The target was a VOC family protein, or possibly one domain of it, and the starting design was a 120-residue nanobody. All of the structures and effects on binding described here came from computer prediction, not from laboratory tests.

Target sequence: MKAKVKQIECVYIPITNPYESADWYQRNLGLELINPVTEDQVQLRIGDNQAIFLIKTKEKTTLNYIEVGGTEMSALTLEVTNIEEIYYNMKTNGVRIEGINETDGCGDFFEVFDPDGNKISIWGGWK

Starting design: QVQLQESGGGLVQAGGSLRLSCAASGRTSSLNHMAWFRQTPGKEREFVAAIRLASGDTLYADSVKGRLTISRGNAKNTVSLQMNVLKPDDTAVYYCAALSLLGSKKEAYWGQGTQVTVSS

Computed backbone of the complex, before any changes:
Amino acid sequence: MKAKVKQIECVYIPITNPYESADWYQRNLGLELINPVTEDQVQLRIGDNQAIFLIKTKEKTTLNYIEVGGTEMSALTLEVTNIEEIYYNMKTNGVRIEGINETDGCGDFFEVFDPDGNKISIWGGWK
Amino acid sequence: QVQLQESGGGLVQAGGSLRLSCAASGRTSSLNHMAWFRQTPGKEREFVAAIRLASGDTLYADSVKGRLTISRGNAKNTVSLQMNVLKPDDTAVYYCAALSLLGSKKEAYWGQGTQVTVSS
Repeated sequence: MKAKVKQIECVYIPITNPYESADWYQRNLGLELINPVTEDQVQLRIGDNQAIFLIKTKEKTTLNYIEVGGTEMSALTLEVTNIEEIYYNMKTNGVRIEGINETDGCGDFFEVFDPDGNKISIWGGWK
Repeated sequence: QVQLQESGGGLVQAGGSLRLSCAASGRTSSLNHMAWFRQTPGKEREFVAAIRLASGDTLYADSVKGRLTISRGNAKNTVSLQMNVLKPDDTAVYYCAALSLLGSKKEAYWGQGTQVTVSS
């Protein structure tokens, strides 16, 4: 077998408050903890073999960046089930939501910001 | 600007087979997924199958599992739909779709459709 990358094992997201962020990710994205939250990090299961780690940083920062055309990019797109229900729940919870787009069957999407301002794209998948 | 062209539709008897093809042209480098939908008059467009272009991973509607197979074609940016054991209920216009998830500009593109008619 040729040497190659198999998959993304995990993603690291910078945060300031592990307990606040753990609550936010569980409530709004339906993610499950792998281990109990600590003062320094959160470990969340995603899919079958992957994880999202929320890592406390010395200085506040985000994964966001500006691409050459001037658009602020999210580092992640998460495919979700029942995107209408997730949108409604997030709106009710006061989550900052942008970029709402309906694609006529190719999946709806929108963008959200976590408590530290990390931009995350949400995609509903093929219907 | 992506253009999609379907081919391979036609008339077939129940139990028969057809192979649909869709070729994408234009600015195809940003495409993440391609898919097939179908539509009968008076009804909403129905998802049939999708494929992630990078990995080849597939997704199927329950109504077509085991009979229809989506795959990447031999040519770059081409997908096909192998349709076996066709039923009259499979009669529809079949549309190719492509989706770009690049940045904040998520865009869907559609072909003009190809008619599949399955006679009893």

Residues are numbered sequentially along each chain, without an antibody numbering scheme. In the starting model, the target's Trp126 lay against the binder's His33 and Ala35 in CDR1, Ala50 in CDR2, Leu99 in CDR3, and Phe37 and Phe47 in the framework. CDR3 also covered the target's Cys106, Phe109 and Trp123. Salt bridges joined the binder's Arg45, Arg52 and Lys106 to the target's Asp104, Glu79 and Glu111, respectively. Each candidate was built on the best design so far, called the working design, and compared with it.

The first candidate carried L99D in CDR3, where the leucine had packed against the target's Cys106, Trp123 and Trp126. Following L99D, the nanobody was predicted to bind less tightly, and the starting design was kept. The model could not place this candidate with confidence, so there were no new contacts to read. Aspartate is short and charged, and burying it among nonpolar side chains would probably cost its hydration with little in return.

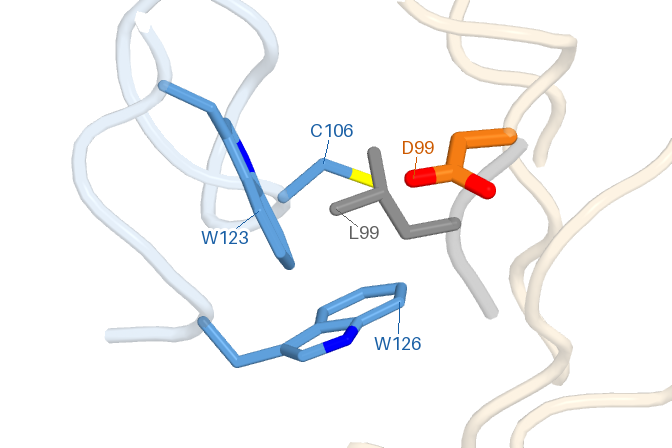
The binder's L99D substitution is shown beside the target's Cys106, Trp123 and Trp126, with the old side chain gray, the new one orange and target residues blue. These views use one predicted model apiece and draw its polar contacts as dashes; only those that persist from model to model count as bonds in the text.

Next came R52T in CDR2, replacing the arginine that formed a salt bridge with the target's Glu79. For R52T, the model expected binding to hold, and the working design did not change. Thr52 made no lasting contact with the target. Elsewhere, the binder's Ala108 gained contact with the target's Thr103, while the binder's Phe47 lost the target's Lys127. The salt bridge appeared dispensable, perhaps because water competes well for charges at the edge of an interface.

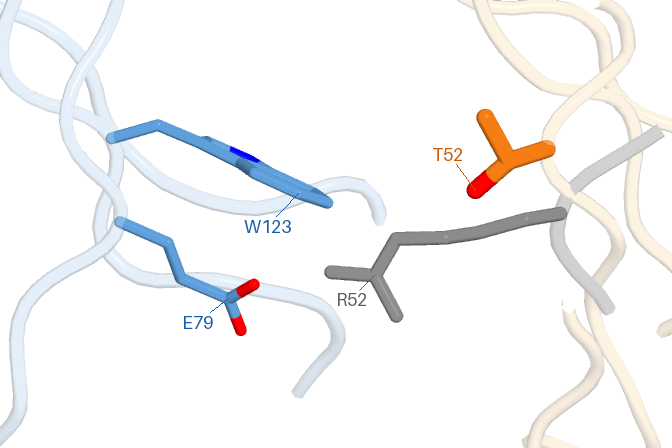
The binder's R52T substitution is shown with the target's Glu79 and Trp123.

L99I returned to the leucine that touched the target's Cys106, Trp123 and Trp126. Of the two, the working design and the L99I variant, the better predicted binder was the variant, which became the working design. Ile99 kept the same partners. The binder's Arg45 added a hydrogen bond to the backbone of the target's Asp104, and the binder's Ser104 now packed against the target's Met73 and hydrogen-bonded to the backbone of its Ser74. Isoleucine is as nonpolar as leucine but branches closer to the backbone, which may have seated CDR3 more favorably.

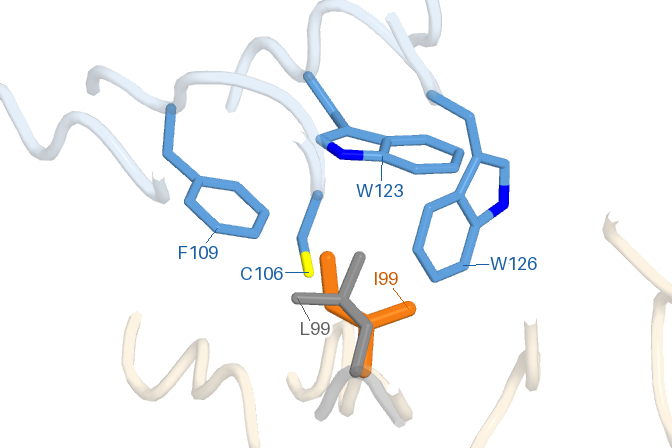
The binder's L99I substitution is shown among the target's Cys106, Phe109, Trp123 and Trp126.

The following candidate carried H33F in CDR1, where the histidine rested against the target's Trp123 and Trp126. With H33F, the nanobody was predicted to bind far less tightly, and the substitution was dropped. No reliable pose emerged. Phenylalanine has a larger ring and lacks histidine's hydrogen-bonding nitrogens, and either difference could have mattered beside the two tryptophans.

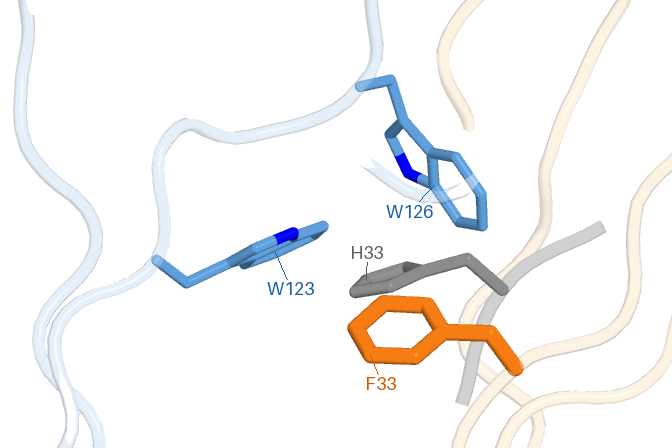
The binder's H33F substitution is shown next to the target's Trp123 and Trp126.

H33Y put tyrosine in place of the same histidine, again facing the target's Trp123 and Trp126. For H33Y, the model expected binding to fall steeply, so His33 stayed. The placement of the nanobody was again uncertain. A polar hydroxyl did not rescue the six-membered ring, which suggested that the site needed histidine's compact shape or the particular arrangement of its nitrogens.

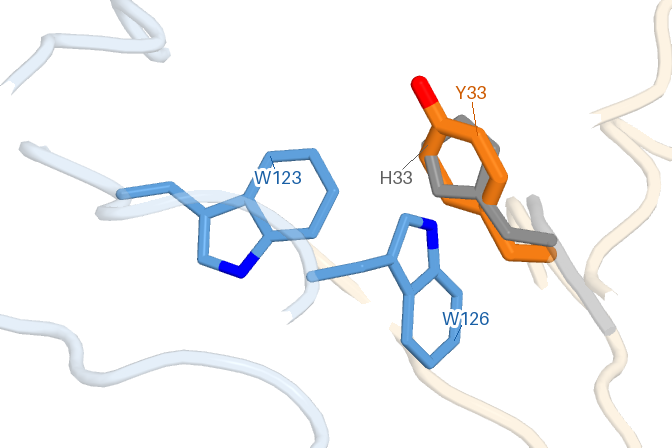
The binder's H33Y substitution is shown next to the target's Trp123 and Trp126.

K106M changed a CDR3 lysine that, in the working design, hydrogen-bonded to the target's Thr77 and Ser121 and packed against its Thr77 and Phe109. Between the working design and the K106M variant, the predicted advantage went to the variant, and it was carried forward. Met106 packed against the target's Thr103 and Phe109. The lysine's hydrogen bonds were gone, as was the one from the binder's Arg45 to the backbone of the target's Asp104. An uncharged chain probably suited this partly nonpolar surface better, since lysine's hydrogen bonds may not have repaid the cost of shielding its charge from water.

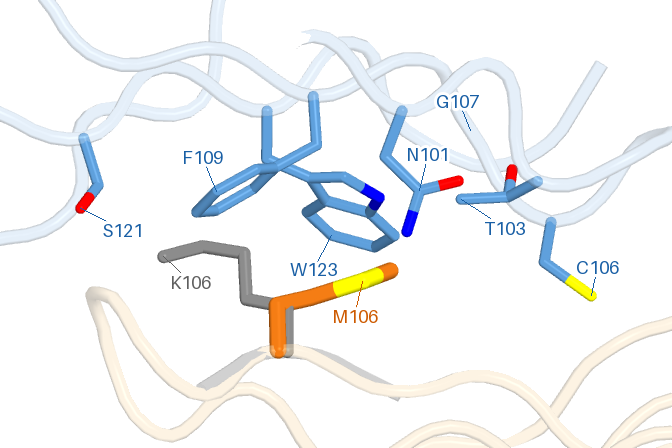
The binder's K106M substitution is shown with nearby target residues, including Thr103, Phe109, Ser121 and Trp123.

The next candidate combined A97R and S104A in CDR3. Ala97 had only grazed the target's Cys106 and Trp126. Ser104 had packed against the target's Met73 and formed hydrogen bonds with its Glu111 and Lys119 and with the backbone of its Glu72 and Ser74. Following these substitutions, the nanobody was predicted to bind much less tightly, and neither was kept. Arg97 packed against the target's Cys106, while Ala104 retained only the Met73 contact and a hydrogen bond from its own backbone to Glu111. The binder's Arg45 lost its salt bridge, and its Phe47 and Ala108 lost contact with the target's Lys127 and Cys106, respectively. Removing the serine hydroxyl and crowding a charge into a nonpolar region were both plausible causes, but this candidate could not separate them.

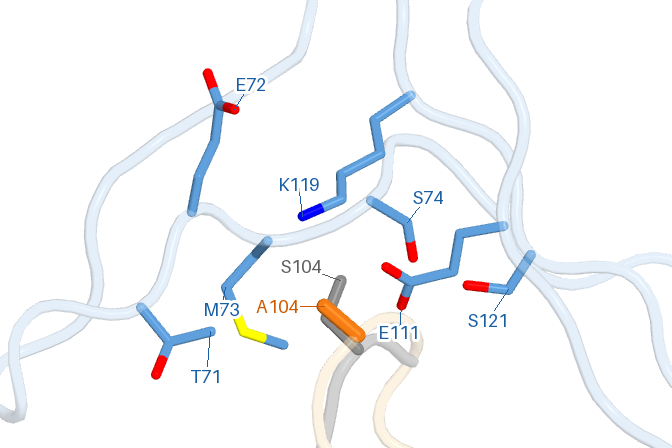
The binder's S104A substitution is shown with nearby target residues, including Glu72, Met73, Ser74, Glu111 and Lys119.

S104K then altered that serine alone, within its hydrogen-bond network with the target's Glu72, Ser74, Glu111 and Lys119. For S104K, the model expected binding to fall, and Ser104 was retained. Lys104 merely brushed the target's Thr71 and Glu111, and the binder's neighboring Lys105 lost its contacts with the target's Glu67 and Thr71. A new backbone hydrogen bond from the binder's Met106 to the target's Asn101 did not compensate. Nearby glutamates might seem to invite a lysine, but the site apparently called for a short side chain with a well-placed hydroxyl.

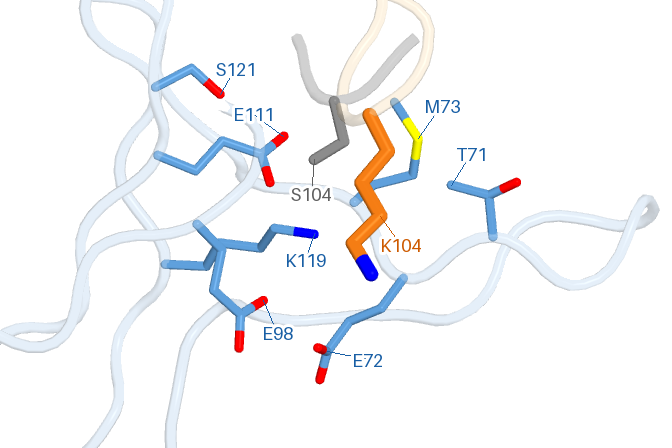
The binder's S104K substitution is shown with nearby target residues, including Thr71, Glu72, Glu111 and Lys119.

K105Y replaced the CDR3 lysine that lay along the target's Glu67, Thr71 and Met73 and formed a salt bridge with Glu67. Of the working design and the K105Y variant, neither was predicted to be the better binder, so the working design stood. Tyr105 covered the same residues and hydrogen-bonded to Glu67 and Thr71. The backbones of the binder's Gly103 and Met106 also gained hydrogen bonds to the target's Ser121 and Asn101, respectively. This looked like an even trade, as both lysine and tyrosine offer a nonpolar body with a polar tip.

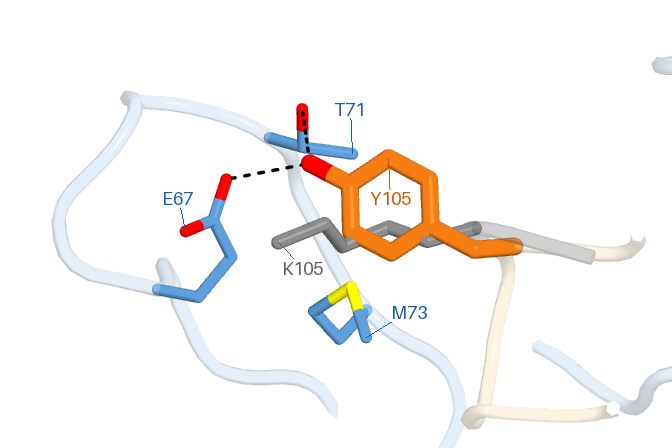
The binder's K105Y substitution is shown against the target's Glu67, Thr71 and Met73.

Another CDR3 candidate paired M106F with A108V. Met106 had touched the target's Thr103 and Phe109, and Ala108 had touched its Thr103 and Cys106. Following M106F and A108V, the nanobody was predicted to bind more tightly, and both entered the working design. Phe106 kept methionine's partners and also reached the target's Asn101 and Trp123. Val108 kept alanine's partners, and the binder's Phe37 gained contact with the target's Cys106. The added nonpolar bulk probably filled the interface more completely, although the gain could not be assigned to either substitution alone.

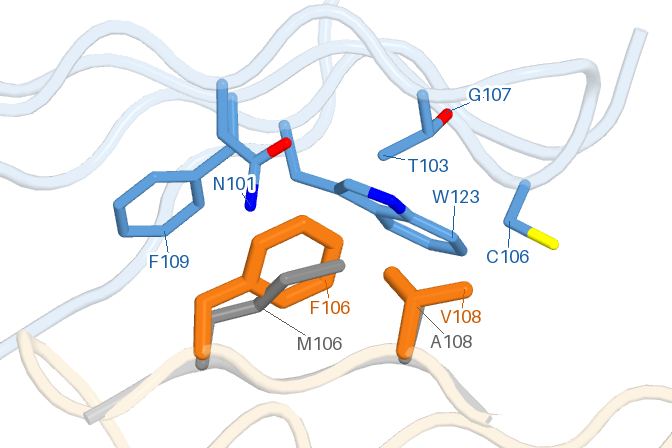
The binder's M106F and A108V substitutions are shown with nearby target residues, including Asn101, Thr103, Cys106, Phe109 and Trp123.

A50Y, L101F and K105T were tried together. Ala50 in CDR2 had packed against the target's Trp126. In CDR3, Leu101 had touched the target's Thr77, Phe109 and Trp123, and Lys105 its Glu67, Thr71 and Met73. For this combination, the model expected binding to drop sharply, and all three were discarded. It found no trustworthy arrangement of the complex. The new rings may have overfilled spaces that were already occupied, or threonine may have been too short to reach Glu67, but the individual effects remained unknown.

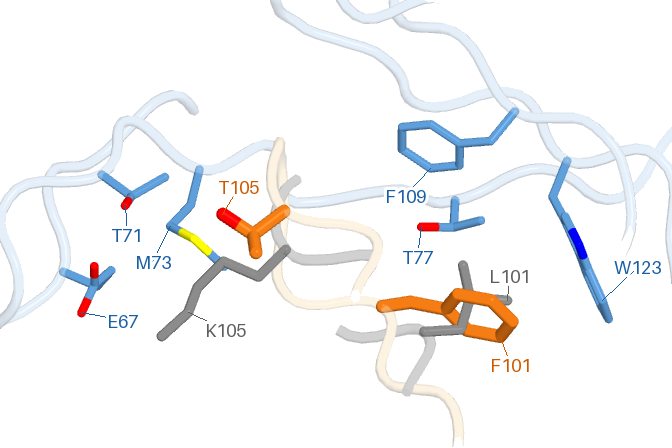
The binder's L101F and K105T substitutions are shown with the target's Glu67, Thr71, Met73, Thr77, Phe109 and Trp123.

F106L changed the phenylalanine that contacted the target's Asn101, Thr103, Phe109 and Trp123. Of the working design and the F106L variant, the better predicted binder was the working design, so Phe106 stayed. Leu106 still packed against Thr103 and Phe109, but it met Asn101 only through a backbone hydrogen bond and no longer reached Trp123. The binder's Gly103 gained a backbone hydrogen bond to the target's Ser121, while the binder's Lys105 stopped packing against the target's Glu67. The comparison suggested that the ring's breadth mattered here, beyond its being nonpolar.

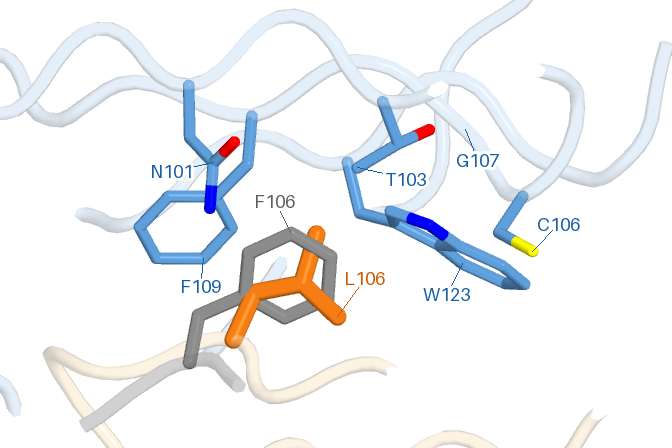
The binder's F106L substitution is shown with nearby target residues, including Asn101, Thr103, Phe109 and Trp123.

The next candidate joined S55T with K105Y. Ser55 in CDR2 had no consistent contact with the target, while Lys105 still lay on the target's Glu67, Thr71 and Met73. Following S55T and K105Y, the nanobody was predicted to bind about as tightly as the working design, and neither was adopted. Thr55 likewise made no lasting contact. Tyr105 repeated its earlier packing and hydrogen bonds, and the binder's Gly103 again bonded through its backbone to the target's Ser121. The result was consistent with an even trade at position 105 and little effect at position 55.

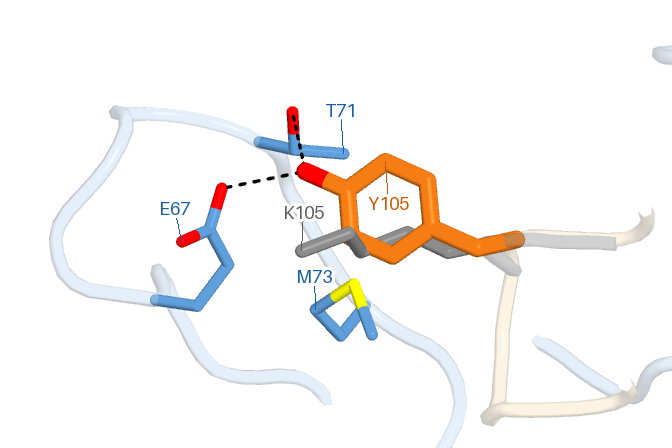
The binder's K105Y substitution is shown with the target's Glu67, Thr71 and Met73.

K105Y was also combined with R52N and S100T. Arg52 had formed the salt bridge with the target's Glu79, Ser100 in CDR3 had no persistent target contact, and Lys105 had its usual partners, the target's Glu67, Thr71 and Met73. For this combination, the model expected binding to rise, and all three substitutions were carried forward. Neither Asn52 nor Thr100 held a contact with the target, while Tyr105 and Gly103 made the same interactions as in the previous candidate. The contacts therefore did not explain the gain. An indirect effect on loop shape was possible, but no single substitution could be credited.

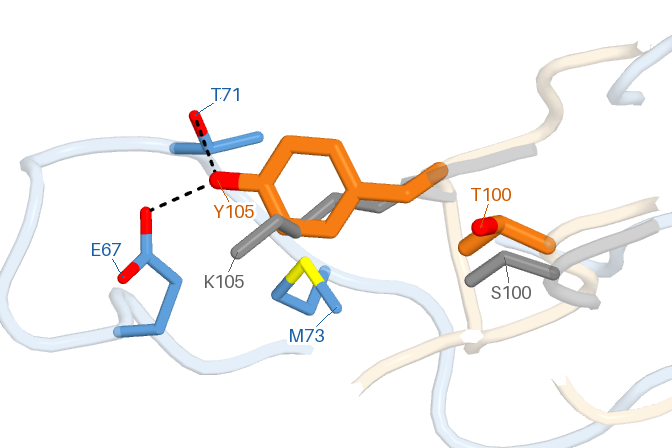
The binder's K105Y and S100T substitutions are shown with the target's Glu67, Thr71 and Met73.

H33Y, I99L and F106L were then made together. His33 had packed against the target's Trp126, Ile99 against its Cys106, Trp123 and Trp126, and Phe106 against its Asn101, Thr103, Phe109 and Trp123. Of the working design and this variant, the working design was by far the better predicted binder and was retained. Tyr33 touched both tryptophans, but Leu99 lost Cys106, and Leu106 packed only against Thr103 and Phe109, with a backbone hydrogen bond to Asn101. Each incoming residue had been the less favored choice in an earlier comparison, so all three may have contributed.

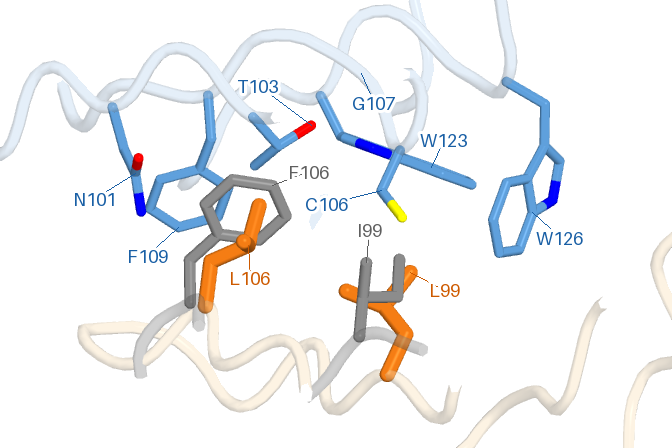
The binder's F106L and I99L substitutions are shown with nearby target residues, including Thr103, Cys106, Phe109, Trp123 and Trp126.

The best design overall was thus the one that had acquired R52N, S100T and K105Y on top of L99I, K106F (by way of methionine) and A108V. It was predicted to bind far more tightly than the starting design, and its interface was modelled with confidence.

Final design: QVQLQESGGGLVQAGGSLRLSCAASGRTSSLNHMAWFRQTPGKEREFVAAINLASGDTLYADSVKGRLTISRGNAKNTVSLQMNVLKPDDTAVYYCAAITLLGSYFEVYWGQGTQVTVSS

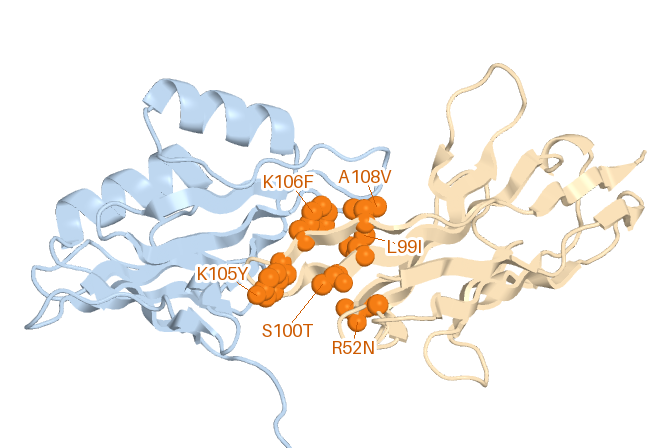
The whole final complex is shown with the target pale blue, the binder pale orange and the side chains that differ from the start as orange spheres.

Taken together, the predictions favored a closely fitted nonpolar surface over the target's Cys106, Phe109, Trp123 and Trp126. On the binder, that meant isoleucine at 99 rather than leucine or aspartate, and a broad aromatic side chain at 106, with Val108 and Leu101 alongside. The binder's His33, Ala35, Phe37, Phe47, Ala50 and Leu59 completed the packing around the target's Trp126.

On the polar side, the predictions favored a small hydroxyl-bearing residue at binder position 104, where serine linked the target's Glu72, Ser74, Glu111 and Lys119. Position 105 accepted either lysine or tyrosine across the target's Glu67, Thr71 and Met73. The salt bridge from the binder's Arg45 to the target's Asp104 persisted, whereas the one from Arg52 was expendable. The binder changes to avoid, according to the predictions, were larger rings at 33, charge at 99 or 106, and a long side chain at 104. Bulkier residues at 50, 97 and 101 also warranted caution, although they were tried only in combination with other substitutions.